# Fitting a Two-Helix Minibinder to a SnoaL-like Domain

How do you grip a surface that is oily in some places and charged in others? Our target, a SnoaL-like domain-containing protein, offers strands on which hydrophobic side chains alternate with acids and bases, bordered by polar loops. Covering hydrophobic surface is favorable, but stripping water from a charge has a cost unless the binder supplies a partner.

Here is the target: MGTATGSAFDTETLRRGVEGRTPETLLSLYADDAQMRVVDHNSRPSHPTVLRGRDRIAEMLDDVYSRDMTHHLEDCVVQGDRAAFSESCTYADGVRVLSESMITLRDGKIVEQTMIQAWDE

And here is our starting minibinder, 65 residues long: SSLVEALRETLAALREFLRFYQNVLRENPEKESYKNNVRALKRFEEMFEEELREAEEEEARERAS

This is the structural model for those sequences.
């Protein structure tokens, strides 16, 4: 009954949400007060996006996963209250983007995330 | 400026991220995916360090003019 009692980050849900392109699934991983910082190396670095709260994060997830591209979870590592994961995204024309995320967990939910994206040469 | 501050915060977070993966790699040196992630994060660090340097130079030019 308590083998993964409340503290474990649900990496299976992460994979399912990323690879199935289901933002509602991904949103279940975030705390209500979560904050995400998104940095895209090649677009608007003078305008970094800070998303505060699950509602703003939901809007971003809906936008990203509505795009015509595929997503693959390359790796996910959890260590204590920190975790890191890598996601590769491929546009229909074959252009690839690599996304690296560092997250801080509270009770197995994401409370902070920094996502850094760049082209995969 | 807000760009310079944003880039400094991004680099600080990225360097913590890099340390995290490097520690995990030391514990699991055979994991190829961990090596790939360290390599990617170092590439990101280099890219954002260059952006920061450029932003700092632009800020200095603006103050000197």
């Amino acid at each position: 009954m308590g083998t993964a009692t409340g503290s474990a980050f649900d990496t299976e849900t992460l994979r399912r949400g990323v690879e199935g392109r289901t933002p509602e699934t991904l949103l279940s991983l975030y705390a209500d007060d979560a904050q995400m910082r998104v940095v895209d190396h090649n677009s608007r670095p003078s305008h970094p996006t800070v998303l505060r709260g699950r509602d703003r994060i939901a809007e971003m997830l809906d936008d990203v996963y509505s795009r015509d591209m595929t997503h693959h979870l390359e790796d996910c590592v959890v260590q204590g209250d920190r975790a890191a994961f890598s996601e590769s995204c491929t546009y229909a024309d074959g252009v690839r983007v690599l996304s690296e995320s560092m997250i801080t967990l509270r009770d197995g939910k994401i409370v902070e995330q920094t996502m850094i994206q760049a082209w995969d040469e | 400026s807000s760009l310079v501050e944003a880039l400094r915060e991004t680099l600080a977070a990225l360097r913590e991220f890099l340390r995290f993966y490097q520690n995990v790699l030391r514990e699991n040196p055979e994991k190829e995916s961990y090596k790939n992630n360290v390599r990617a994060l170092k590439r990101f660090e280099e890219m954002f360090e260059e952006e920061l340097r450029e932003a700092e130079e632009e800020e200095a030019r603006e103050r000197a003019s």

Every structure here is a computed model, and every binding outcome is a prediction, not a measurement. Swaps are always in the binder, and we compare each variant with the baseline, the best design so far.

## L3E

We begin on helix 1, where L3 rests against target S46. If the binder is given L3E, it will likely bind the target better.

The glutamate touches target H47 and hydrogen-bonds to it. Elsewhere, the binder gains packing against target P45 but loses hydrogen bonds to target R37. A polar side chain probably suits this loop, though the wider rearrangement may contribute. L3E joins the baseline.

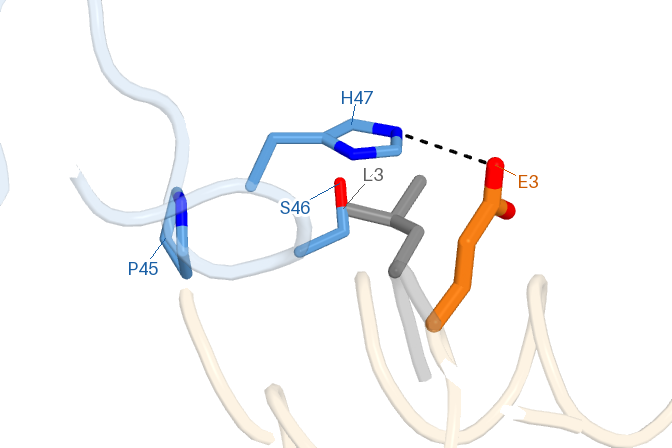
L3E beside target P45, S46 and H47, with the old side chain gray, the new one orange and target residues blue. Each close-up shows one of several predicted models, with close polar atoms joined by dashes; the discussion ignores those that don't recur across predictions.

## Y34K

On helix 2, the ring of Y34 lies against target D75 and V77. Under Y34K, the interface is predicted to become weaker.

The variant finds no reliable placement, so we have no new contacts to inspect. Perhaps a flexible lysine cannot replace the ring's broad surface. We keep tyrosine.

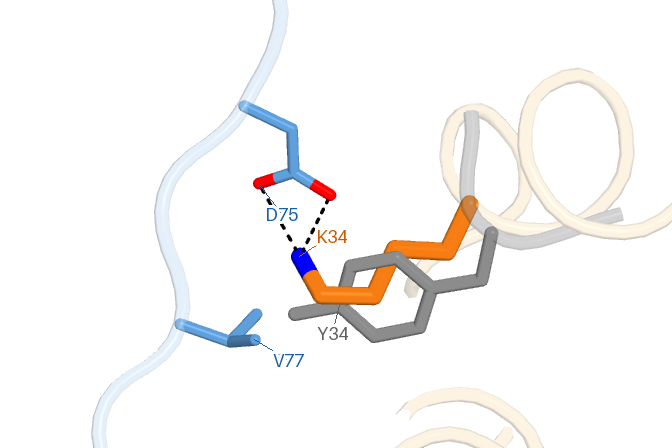
Y34K with target D75 and V77.

## Y34F

Now take that same tyrosine, on target D75 and V77, and remove only its hydroxyl. As long as Y34F is included, the binder is expected to track the baseline closely.

Phenylalanine keeps both partners, although binder E3 loses its hydrogen bond to target H47. The ring seems to matter more than the hydroxyl. The baseline stays as it is.

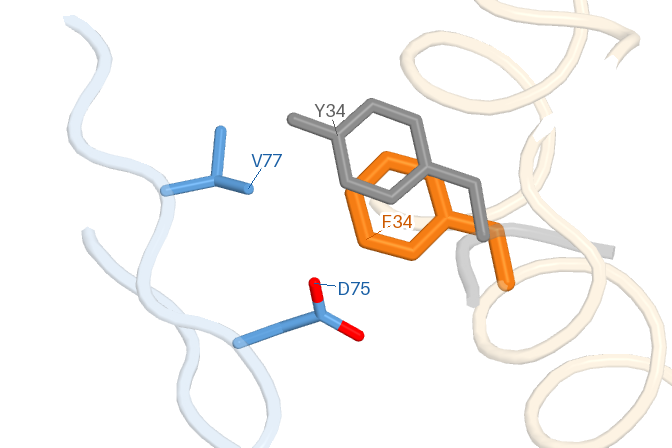
Y34F next to target D75 and V77.

## L7T

Back on helix 1, L7 leans on target P45 and S46. If the binder is given L7T, it will likely bind the target better.

Threonine only grazes those residues, so the contacts do not explain the gain. One possibility is that a smaller, more polar side chain sits more comfortably beside the loop. We carry L7T forward.

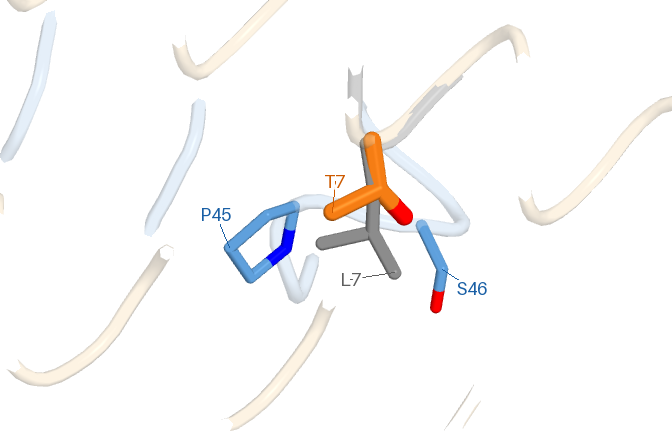
L7T alongside target P45 and S46.

## F17M

Midway along helix 1, F17 covers target A84, E100, S101 and M102. Under F17M, the modeled interface becomes much stronger.

Methionine gives up target A84, keeps the others and reaches I116. Binder E9 and T10 gain a salt bridge and a hydrogen bond, respectively, to target R37, while binder Y34 leaves target V77. A flexible chain may follow these strands better than a rigid ring, letting the helix settle. F17M enters the baseline.

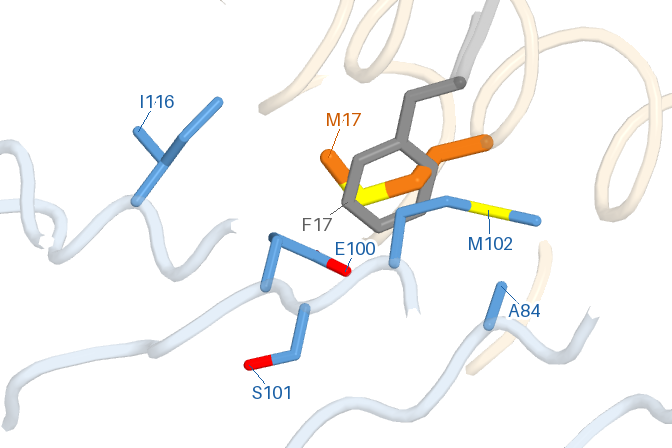
F17M among target A84, E100, S101, M102 and I116.

## A6F+S33Y+R43K+F44W

On helix 1, A6 touches target S46 and P48, and its backbone hydrogen-bonds to target R37. On helix 2, S33 hydrogen-bonds to target D75, R43 pairs with target E121, and F44 covers target I116 and A118. As long as A6F+S33Y+R43K+F44W is included, the binder is predicted to fall far below the baseline.

F6 keeps its packing but loses the hydrogen bond, and K43 has no lasting partner. Y33 lies against target E74 and D75 and bonds to S86, while W44 adds target L98 and E100. The larger rings may disturb the fit despite their new contacts, but we cannot blame any single swap. We keep none.

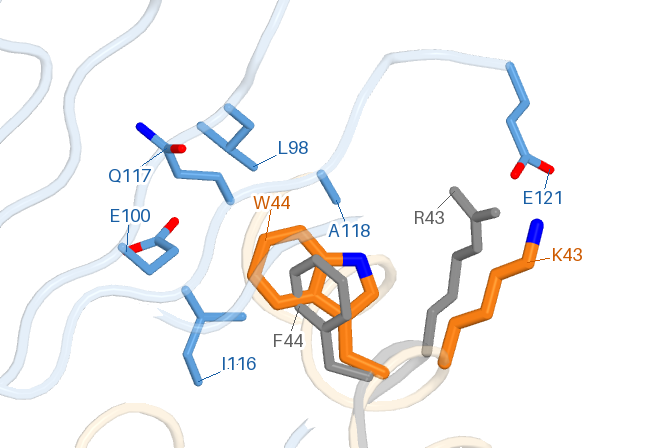
F44W and R43K with target L98, E100, I116, Q117, A118 and E121.

## E3T+E9Y+L14Q+Y21L

These all sit on helix 1. E3 touches target S46 and bonds to H47, E9 pairs with target R37, L14 meets target I116, and Y21 spans target D75, V77 and A84. If the binder is given E3T+E9Y+L14Q+Y21L, it will likely bind the target far worse.

T3 and L21 hardly reach the target, Y9 replaces a salt bridge with packing, and Q14 puts a polar amide against target I116. Lost coverage and poorer chemical matching plausibly add up, though their shares are unknown. The baseline stands.

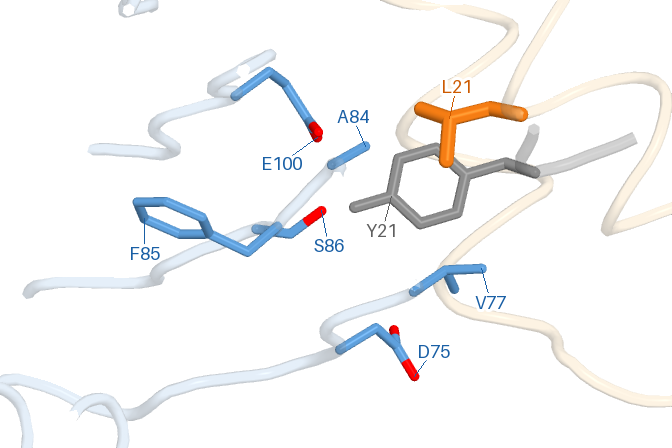
Y21L with target D75, V77, A84, F85, S86 and E100.

## T10N+E16L+F20M+F44S

On helix 1, T10 bonds to target R37 and touches P45 and I116; E16 pairs with target R82 and touches M102; and F20 covers target V77, Q79, R82, A83, A84 and M102. On helix 2, F44 meets target I116 and A118. Under T10N+E16L+F20M+F44S, the interface is expected to become stronger.

N10 bonds to target R37 and the P45 backbone, and touches V39. L16 lies along target R82 and M102, M20 retains the ring's partners except R82, and S44 just brushes target A118. Nonaromatic hydrophobic chains may suit the patch around target M102, but no swap is isolated. All four go forward.

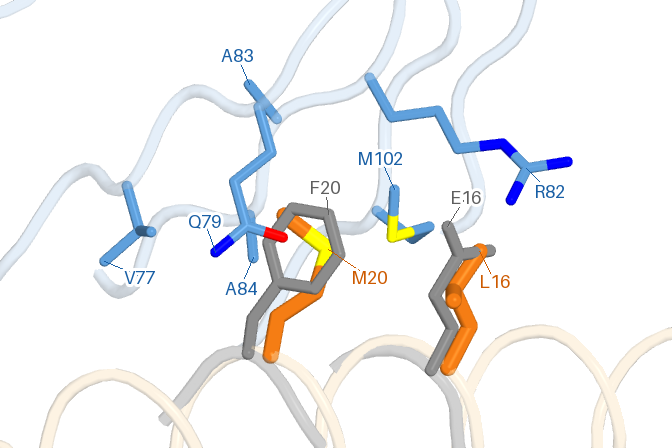
F20M and E16L over target V77, Q79, R82, A83, A84 and M102.

## V24R

Late in helix 1, V24 sits against target V77. As long as V24R is included, the binder is predicted to underperform the baseline by a wide margin.

No dependable bound arrangement emerges. A long, charged arginine is presumably hard to accommodate where two small hydrophobic side chains meet. Valine stays.

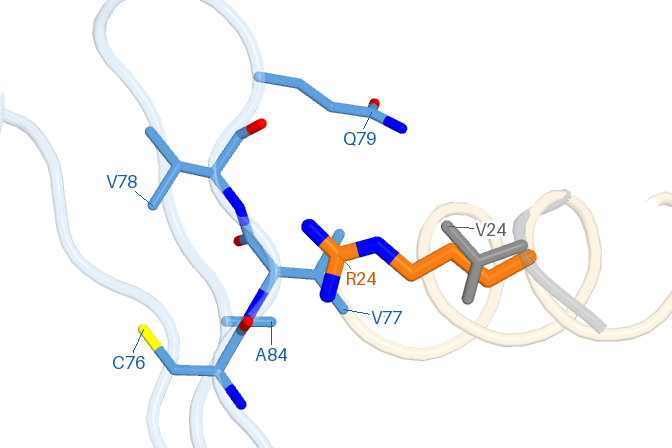
V24R, laid onto the earlier design's pose, near target C76, V77, V78, Q79 and A84.

## E51H

On helix 2, E51 lies along target R44, P45 and S46, with a salt bridge to the arginine and a hydrogen bond to the serine. If the binder is given E51H, it will likely bind the target much worse.

Histidine touches only target P45, and binder E54 also loses its salt bridge to target R44. A mostly neutral ring apparently cannot hold this loop as a carboxylate does. We keep E51.

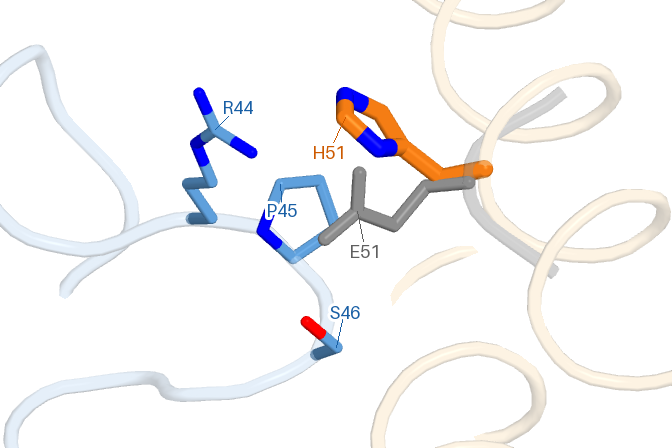
E51H beside target R44, P45 and S46.

## R43E

Also on helix 2, R43 now bonds to the backbone of target W119, pairs with D120 and touches E121. Under R43E, the predicted interface becomes neither stronger nor weaker.

Glutamate finds no steady partner, and binder E54 lets go of target R44. Since even reversing the charge is tolerated, the arginine's contacts probably contribute little. The baseline is unchanged.

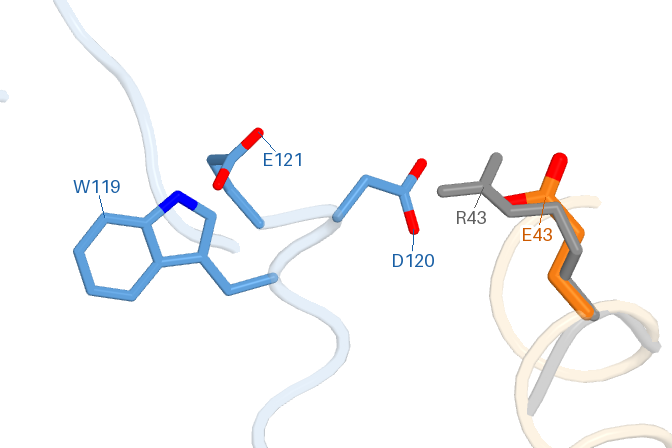
R43E near target W119, D120 and E121.

## R43D

What about a shorter acid in place of that arginine, which contacts target W119, D120 and E121? With R43D included, the binder is expected to stay level with the baseline.

Aspartate likewise makes no lasting contact. Water may compete well for this loop, leaving a salt bridge here worth little. We retain R43.

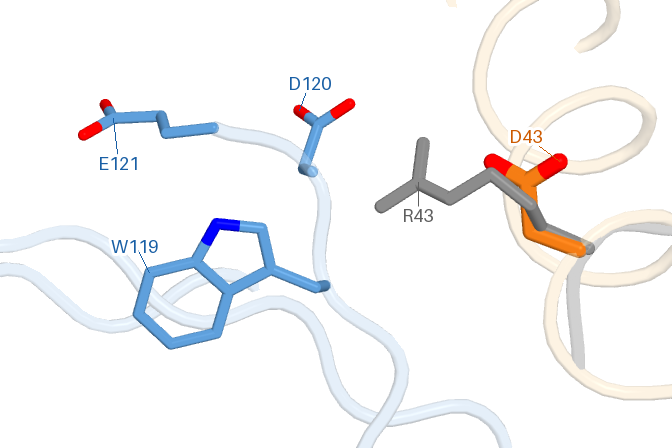
R43D near target W119, D120 and E121.

## M47G

Binder M47, on helix 2, has no persistent contact with the target. If the binder is given M47G, it will likely bind the target no differently.

Glycine has none either. It usually destabilizes helices, but no cost is evident here, perhaps because the position supplies no packing against the target. Methionine remains.

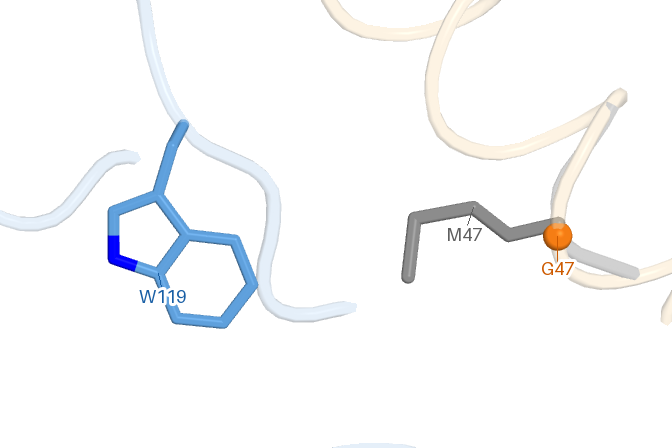
M47G with target W119.

## E51Q

Return to E51, which pairs with target R44, touches P45 and bonds to S46. Under E51Q, the modeled interface becomes weaker.

Glutamine retains only target P45. It has nearly the shape of glutamate without the charge, which suggests that the charge itself matters. We leave this swap behind.

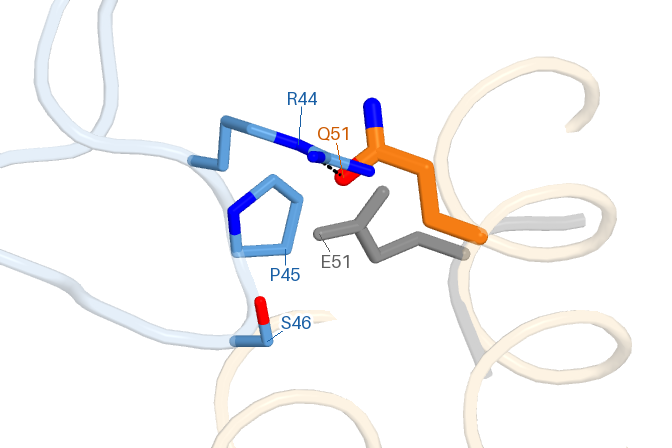
E51Q alongside target R44, P45 and S46.

## E51W

Now put a large ring where that glutamate meets target R44, P45 and S46. As long as E51W is included, the binder is predicted to trail far behind the baseline.

Tryptophan also keeps only target P45, and binder T7 loses its bond to the backbone of target S46. Both rings fare worse than glutamine, so awkward shape may compound the missing charge. E51 stays.

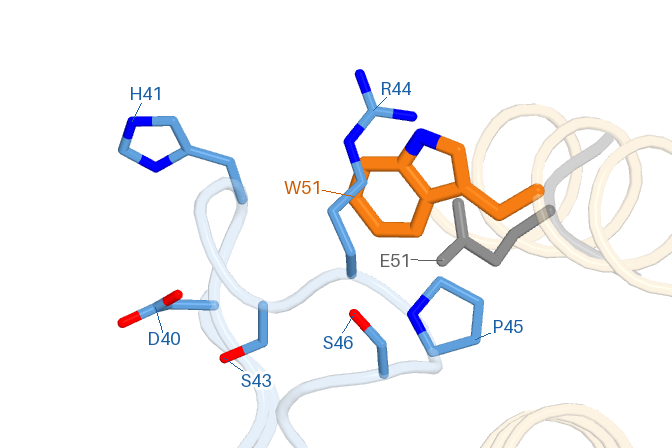
E51W among target D40, H41, S43, R44, P45 and S46.

## N10A

On helix 1, N10 bonds to target R37 and the P45 backbone, and touches V39. If the binder is given N10A, it will likely bind the target about as well.

Alanine only skims the surface, while binder E9 regains its salt bridge to target R37. That may compensate, or the asparagine's bonds may simply be worth little. The baseline keeps N10.

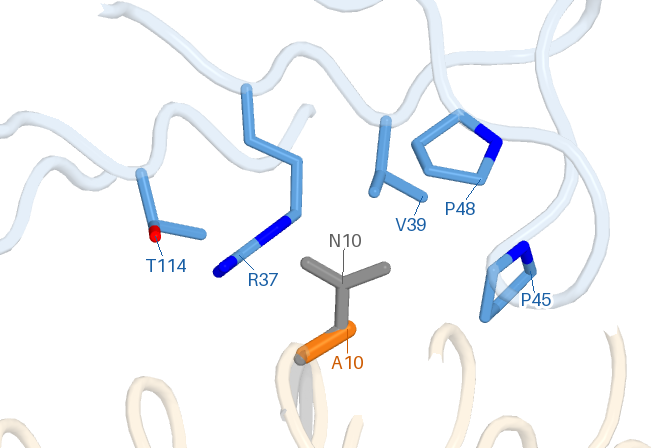
N10A with target R37, V39, P45, P48 and T114.

## S33P

Near the start of helix 2, S33 hydrogen-bonds to target D75. Under S33P, the interface is expected to become much weaker.

The binder cannot be placed with confidence. Proline has neither a hydroxyl nor a backbone NH to donate, and it may also distort the helix. We keep serine.

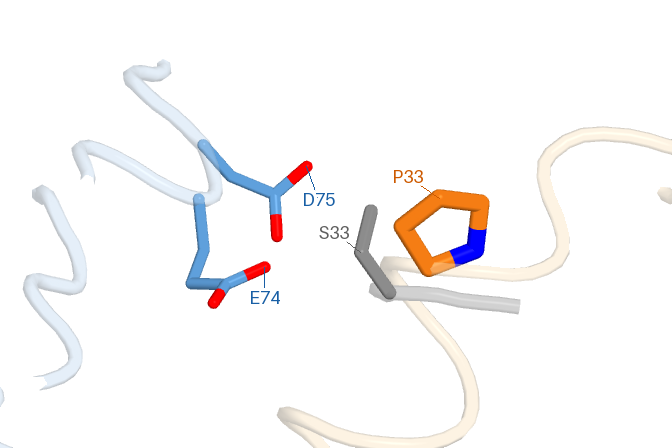
S33P beside target E74 and D75.

## Y34K on the current baseline

Binder Y34 now rests only on target D75, so lysine meets a different setting. As long as Y34K is included, the binder is predicted to underperform the baseline.

This time lysine touches target D75 and forms a salt bridge with it, while binder Y21 loses its bond to the backbone of target A84. The charge pair apparently cannot make up for the ring. Tyrosine stays.

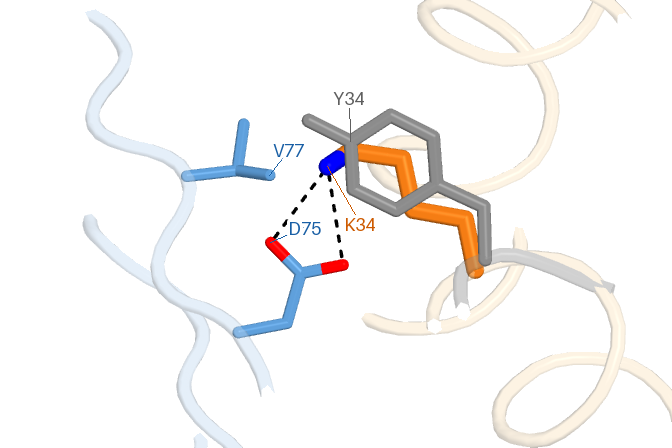
Y34K next to target D75 and V77.

## L14V+L16V+Y21R+F48P

On helix 1, L14 meets target I116, L16 meets target R82 and M102, and Y21 covers target D75, V77 and A84, bonding to the A84 backbone. On helix 2, F48 covers target V39, P45 and I116. If the binder is given L14V+L16V+Y21R+F48P, it will likely bind the target far worse.

There is no trustworthy complex to examine. Shorter side chains, a charge on hydrophobic surface and a proline within a helix could each contribute. None is adopted.

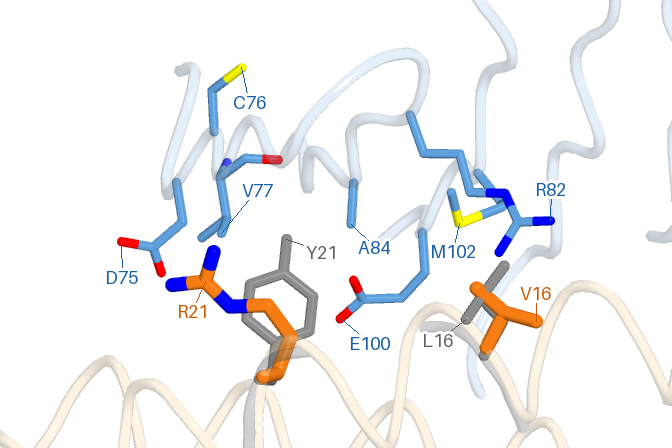
Y21R and L16V, laid onto the earlier design's pose, with target D75, C76, V77, R82, A84, E100 and M102.

## L3E+L7T+T10N+E16L+F17M+F20M+F44S

Together, these swaps give our best design, predicted to bind far better than the start, with a confidently modeled interface.

Its sequence is: SSEVEATRENLAALRLMLRMYQNVLRENPEKESYKNNVRALKRSEEMFEEELREAEEEEARERAS

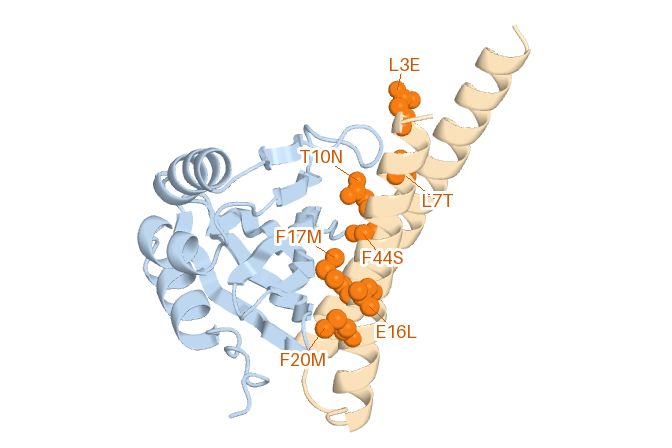
The whole final complex, with the target pale blue, the binder pale orange and side chains that differ from the start as orange spheres.

So what does this target want? Across its strands, the predictions favor a hydrophobic stripe on helix 1, made of binder L14, L16, M17, M20, Y21 and V24. The clearest evidence is for flexible methionine over phenylalanine at 17, and for valine over arginine at 24. The rest of the stripe, like F48 on helix 2, is tested only in combination.

Around target D75, the predictions favor hydrogen-bonding serine at binder position 33 and an aromatic ring at 34. Along the target loop from R44 to H47, they favor glutamate at binder position 3, small, polar threonine at 7, and especially a negative charge at 51. Binder positions 10, 43 and 47 tolerate the single swaps tried.

The predictions argue against removing that charge at 51, putting a positive side chain at 24 or 34, placing proline at 33, or assuming that bigger side chains and extra contacts must make a better fit.